Designing a nanobody against a VOC family protein

The target is a VOC family protein from Actinomycetes, possibly a single domain of it, and the binder is a nanobody of 120 residues. Every structure and binding outcome here is computed, and none has been measured.

Target sequence: MIGCLYTVVIDCPVPGELAGFYEKLLSLSRQEDAGDFIVLQNAAGTPVVAFQRVENFRAPRWTDSARPPQMHIDVMVADLNVAEEQVLALGATLLDGSDKPIGYRVYEDPVGHPFCLITPEEA

Starting nanobody: QVQLQESGGGLVQAGGSLRLSCAASGSIRYIFIMGWYRQAPGKQRELVAAIYSNGGTEYANSVKGRFTISRDNAANTVYLQMNSLKPEDTAVYYCNVRAELPGKRPKAYWGQGTQVTVSS

Modelled complex:
Amino acid sequence: MIGCLYTVVIDCPVPGELAGFYEKLLSLSRQEDAGDFIVLQNAAGTPVVAFQRVENFRAPRWTDSARPPQMHIDVMVADLNVAEEQVLALGATLLDGSDKPIGYRVYEDPVGHPFCLITPEEA
Amino acid sequence: QVQLQESGGGLVQAGGSLRLSCAASGSIRYIFIMGWYRQAPGKQRELVAAIYSNGGTEYANSVKGRFTISRDNAANTVYLQMNSLKPEDTAVYYCNVRAELPGKRPKAYWGQGTQVTVSS
């Protein structure tokens, strides 16, 4: 064993604002109210994702080969239509929608990082 | 295979309570979401409540404050406590489990449905 996972870190211009989006999206809570590095944890107190202030932040662009996204989060949801309405109300933007009622849909968070809402196919 | 054993439906007077349960069994590696959906005649199936593996819960607006979802992780069982029932809650209620079996991608599994009827 080399080490244990602490968090996945997301770069952003304002950690407190972006952390607020993910608190609601993932039902997490922050360890600290403010700062240049904010960690979100689950109900057991385990770190999940963190937000780091970066000066001169430049968002990735889903279709831009000069600044393509490198990583994204998949969020499994109970209903794609219900979840889409909720994430759009939180400030997400739909990037690529499936015509199908199941599978995945691609969004960007308020600062431009991609994430997917997903639901598995029926058995 | 995954088997879902639902129970707890039936006939109840308005203002009454029912508790639904659904136990998932089989060779399950991980359960991501357990939930309840309902379908009244002539209507589309709608999410009623879901509980996520991280403990987070989600409720339809029409049932908030009246229904409570919970789970027993050791028993792979989800419960729906339905209080202050209204005739509008009359529907077939379906348990749904989003689960991963060994060597397979996650899938959604549905129960057979249980009738809930709320009389005036």

Residues are numbered sequentially along each chain, not by an antibody scheme. The starting design sits on two stretches of the target: Met76 to Ala78, where a strand runs into a loop, and the tail from Thr119 to Ala123. The binder's Phe32, Ile33, Tyr37, Leu47 and Tyr52 meet the first, its residues 107 to 110 follow the tail, and its Arg98 and Pro106 bridge the two. Each step mutates the working design, the best so far, and is compared with it.

1. Would F32L, Y52D and N54S disrupt binding? Yes, predicted binding falls sharply. In the working design, Phe32 of CDR1 rests on the target's Met76. In CDR2, Tyr52 lies against the target's Val77 and hydrogen-bonds to its Ala78 backbone, while Asn54 grazes its Leu26 and Ser27. Losing two aromatic rings may strip away useful surface, but the variant cannot be placed reliably, and no one mutation can be blamed.

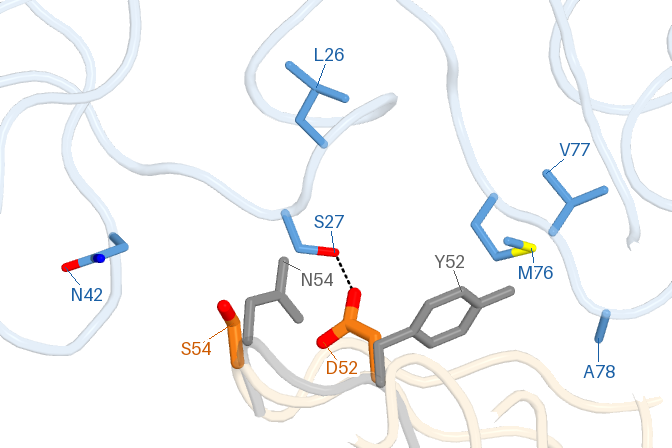
Y52D and N54S near the target's Leu26, Ser27, Val77 and Ala78, with old side chains gray, new ones orange and target residues blue. These views use one predicted model apiece and draw its polar contacts as dashes; the description keeps to bonds found in a majority of the models.

2. Is the combination of A50E, N54L and P106F beneficial, detrimental or neutral? Strongly detrimental, by prediction. Ala50 of CDR2 only brushes the target's Ala78, and Pro106 of CDR3 nestles against its Met76 and Pro120. All three replacements add nonpolar bulk or charge, which may not fit, though no dependable complex emerges to show it.

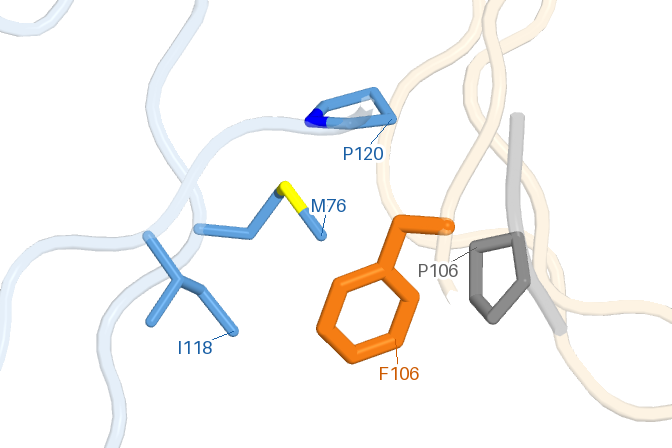
P106F beside the target's Met76, Ile118 and Pro120.

3. What is the likely effect of Y52H? Likely a loss in predicted binding. Histidine is shorter than tyrosine and lacks its hydroxyl, so it may fail to reach the target's Ala78 backbone. Its actual position is uncertain.

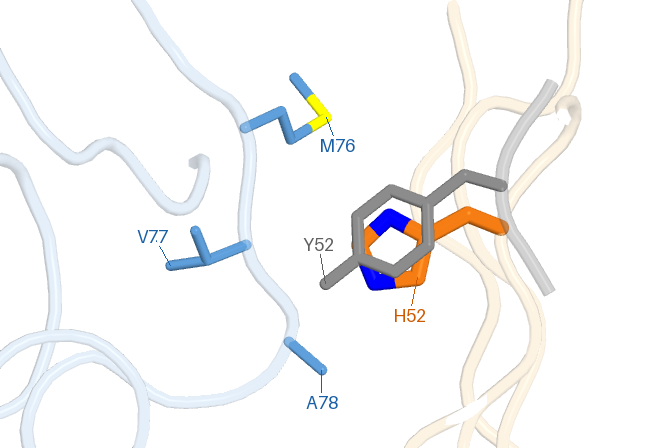
Y52H with the target's Met76, Val77 and Ala78.

4. Is a variant with I33L, P106M and Y109D worth making if the goal is better predicted binding? No, it is expected to bind far worse. Ile33 of CDR1 spans the target's Met76, Val77 and Ala78, and Tyr109 of CDR3 covers its Ala123. Leucine branches differently, methionine is floppier than proline, and aspartate brings negative charge near an acidic tail. With no trustworthy arrangement, each remains a suspect.

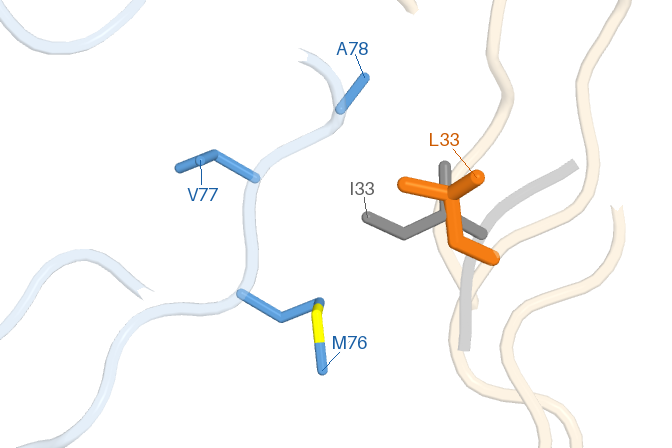
I33L against the target's Met76, Val77 and Ala78.

5. How do N54G, R98G and E100Q alter the interaction? It is predicted to be greatly diminished. Arg98 of CDR3 hydrogen-bonds to the target's Thr119 and the backbone of its Val77 and Ala78, and presses on its Ala78 and Pro120. The binder's Glu100 has no lasting contact. Glycine at 98 could hollow out the interface, but the mutations come together and the modelled complex is unreliable.

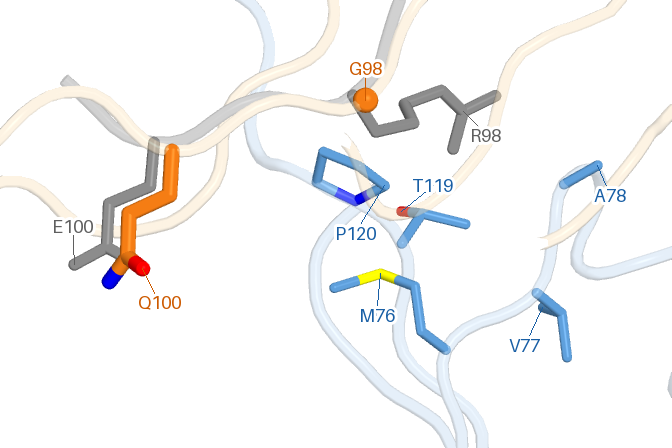
R98G and E100Q, with the target's Val77, Ala78, Thr119 and Pro120.

6. Does Y109Q improve the fit? No, predicted binding worsens. Glutamine offers a flexible polar chain where tyrosine laid a flat ring on the target's Ala123. The variant has no clear placement, but the loss suggests that the ring is useful.

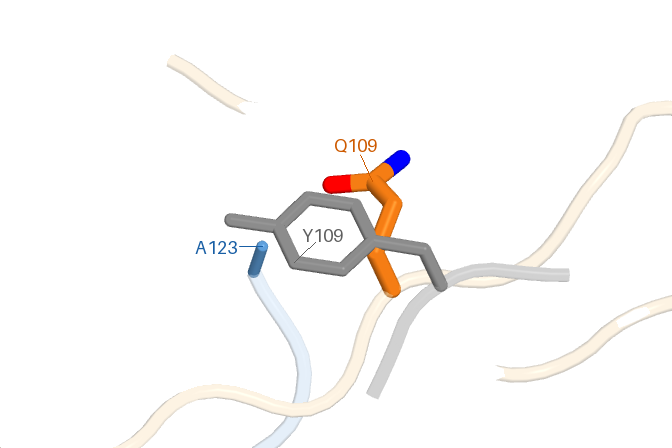
Y109Q next to the target's Ala123.

7. Would R98M disrupt binding? No, it is predicted to enhance it. Methionine gives up arginine's hydrogen bonds to the target's Val77, Ala78 and Thr119, yet still lies against its Ala78 and Pro120. Burying a charge is costly, so a neutral chain may suit this largely nonpolar spot better. Met98 enters the working design.

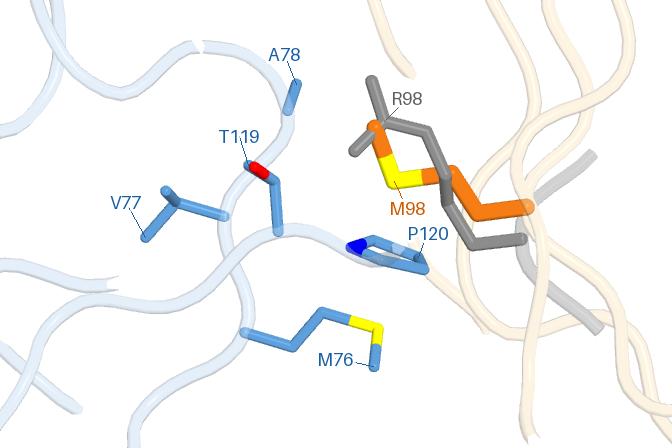
R98M among the target's Met76, Val77, Ala78, Thr119 and Pro120.

8. Which label suits F32Y, E58Q and E100N: beneficial, detrimental or neutral? Beneficial, according to the prediction. Tyr32 rests on the target's Met76 as phenylalanine did. Gln58 of CDR2, like the glutamate before it, skims the target's Ala78, Val82 and Gln86, and position 100 still has no steady partner. These contacts do not explain the gain, although shedding two negative charges could help against an acidic target. All three mutations carry forward.

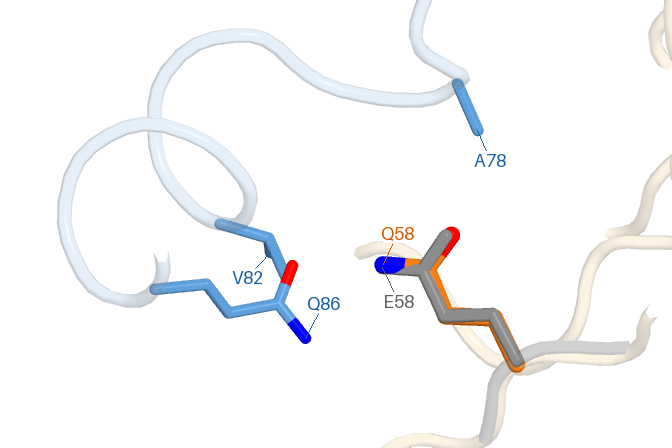
E58Q near the target's Ala78, Val82 and Gln86.

9. What are Y32P, I33Y and K107R likely to do? They likely cause a large loss in predicted binding. Proline removes the ring from the target's Met76 and constrains CDR1, while tyrosine may overfill the space beside its Val77. Lys107 of CDR3 forms a salt bridge with the target's Glu121 and touches its Ala123. Arginine keeps the charge, but the structure is too uncertain to say whether the bridge survives.

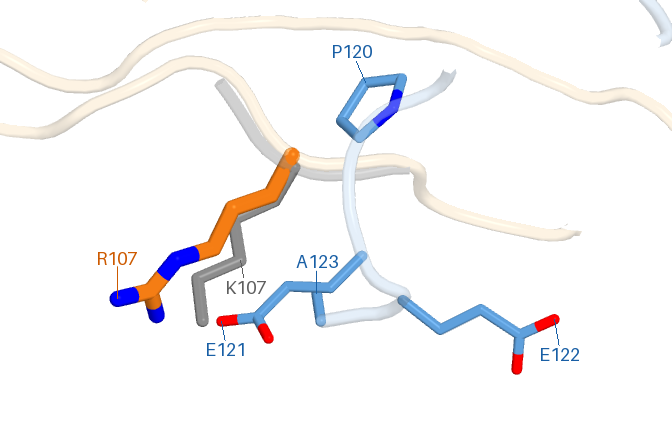
K107R, with the variant laid onto the earlier design's pose, beside the target's Pro120 to Ala123.

10. Would a variant with A50V, M98L and A108H be worth synthesizing? No, it is expected to bind much worse. Met98 now fits among the target's Met76, Ala78, Thr119 and Pro120, a space that branched leucine may fill poorly. Ala108 of CDR3 pairs its backbone with the target's Glu121 and Ala123. Positions 50 and 108 both gain bulk, but no reliable structure separates the effects.

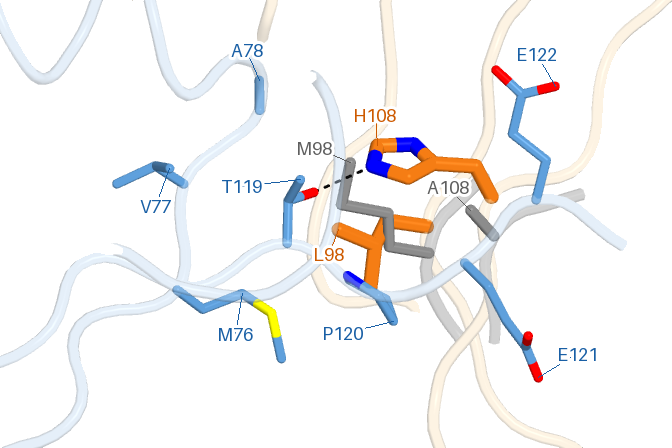
A108H and M98L, with the target's Met76 to Ala78 and Thr119 to Glu122.

11. How does A50V alone change the interaction? It is greatly diminished in the prediction. Valine presses on the target's Ala78, which alanine only brushed. Meanwhile the binder's framework Leu47 loses the target's Ala78 and Asp79, and its Tyr52 slips off the target's Val77. The extra bulk seems to wedge the surfaces apart, so a new contact can cost more than it gives.

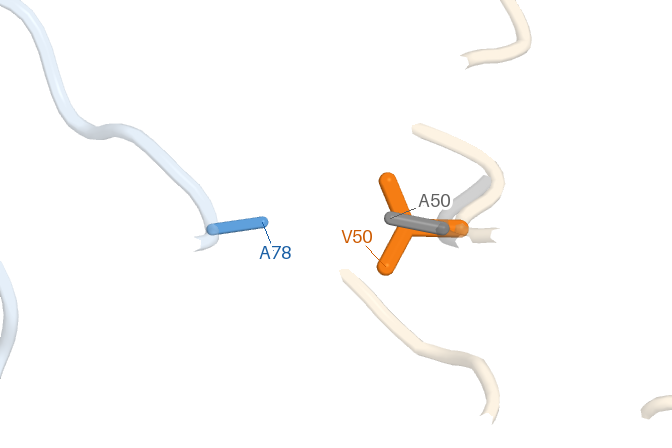
A50V facing the target's Ala78.

12. Do A50L, N54A and P106R improve complementarity? No, computed binding worsens greatly, and no convincing complex forms. Leucine is larger still than the valine just tried at 50, so crowding is plausible. Alanine trims the marginal Asn54, and arginine puts a charge where proline met the target's nonpolar Met76 and Pro120, which could add to the harm.

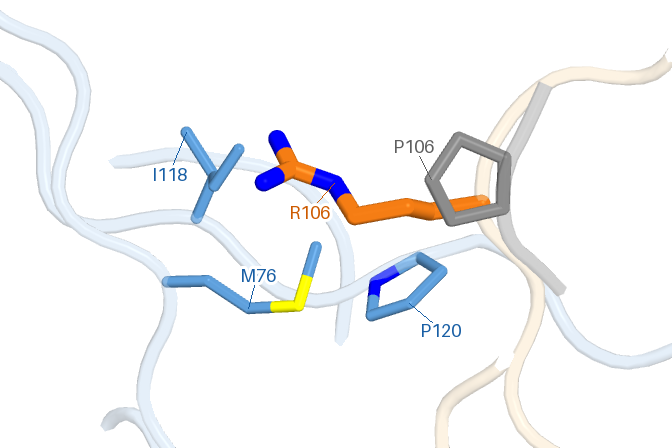
P106R, with the variant laid onto the earlier design's pose, near the target's Met76, Ile118 and Pro120.

13. Would Q58E disrupt binding? Yes, binding is predicted to weaken. The restored glutamate still skims the target's Ala78 and Val82 but no longer reaches its Gln86. As the two side chains are similar in size, charge is the likelier cause, and Gln58 probably supplied part of the gain in step 8.

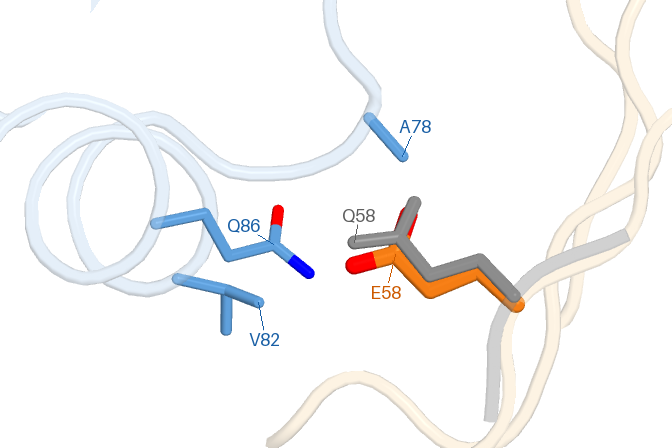
Q58E with the target's Ala78, Val82 and Gln86.

14. Are I33M, A50Y and A108R together beneficial, detrimental or neutral? They are predicted to be strongly detrimental. Met33 keeps isoleucine's partners, and Tyr50 leans on the target's Ala78. Arg108 retains the backbone pairing, adds hydrogen bonds to the target's Thr119 and Ala78 backbone, and touches its Glu122. Yet the binder's Leu47 and Tyr52 lose the same contacts as in step 11, again suggesting crowding.

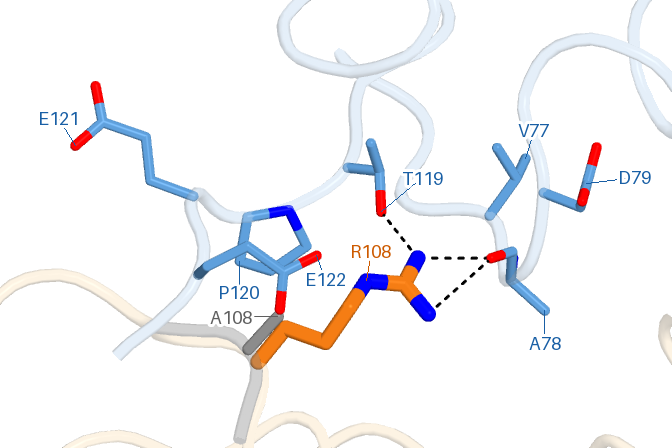
A108R with the target's Ala78 and Thr119 to Glu122.

15. What is the likely effect of N100Q, P106A and A108S? Likely a gain in predicted binding. Gln100 has no steady partner, Ala106 keeps the target's Pro120 but leaves its Met76, and Ser108 preserves the backbone pairing with its Glu121 and Ala123. The binder's Tyr52 also comes off the target's Val77. The contacts offer no explanation, though replacing proline may let CDR3 settle more easily. All three join the working design.

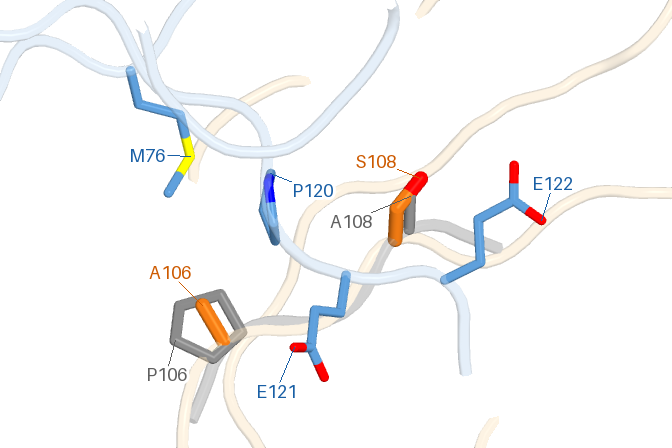
A108S and P106A beside the target's Met76, Pro120, Glu121 and Glu122.

16. Is a variant with Y52N, K107R and S108Y worth making? No, it is predicted to bind far worse. Asn52 trades the hydrogen bond to the target's Ala78 for one to its Ser27, which the binder's Asn54 now also rests on. Arg107 keeps the target's Ala123 but lacks the salt bridge to its Glu121. Tyr108 holds the backbone pairing, hydrogen-bonds to the target's Ala78 backbone and lies against its Thr119, Pro120 and Glu122. However, the binder's Leu47 and Ala106 lose their contacts, suggesting that the nanobody has shifted.

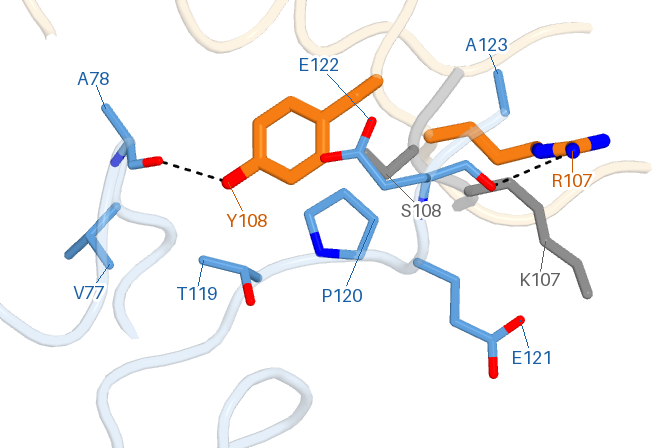
S108Y and K107R with the target's Ala78 and Thr119 to Ala123.

The best design overall comes from step 15 and differs from the start by F32Y, E58Q, R98M, E100Q, P106A and A108S. It is predicted to bind far better than the start, with a confidently modelled interface.

Final nanobody: QVQLQESGGGLVQAGGSLRLSCAASGSIRYIYIMGWYRQAPGKQRELVAAIYSNGGTQYANSVKGRFTISRDNAANTVYLQMNSLKPEDTAVYYCNVMAQLPGKRAKSYWGQGTQVTVSS

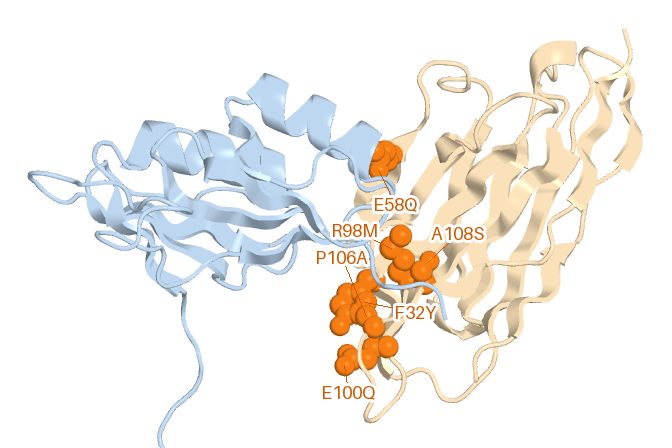
The whole final complex, with the target pale blue, the binder pale orange and side chains that differ from the start as orange spheres.

The predictions favor a binder that holds both stretches of the target closely. Around the target's Met76 to Asp79, that means an aromatic ring at binder position 32, nonpolar Ile33 and Leu47, and Tyr37 and Tyr52 hydrogen-bonding to the target's Ala78 backbone. Between the stretches, neutral, flexible Met98 is preferred to arginine. Along the tail, the favored binder has Ala106 on the target's Pro120, Lys107 paired with its Glu121, a small residue at 108 bonding backbone to backbone, Tyr109 over its Ala123 and framework Trp110 against its Glu122.

The predictions argue against anything larger than alanine at binder position 50, a negative charge at 58, and replacing Tyr52 or Tyr109 with smaller polar residues. Bulk at 108 also looks unfavorable, although it appears only alongside other mutations. Extra contacts are a poor trade when they come with Leu47 lifting off the target.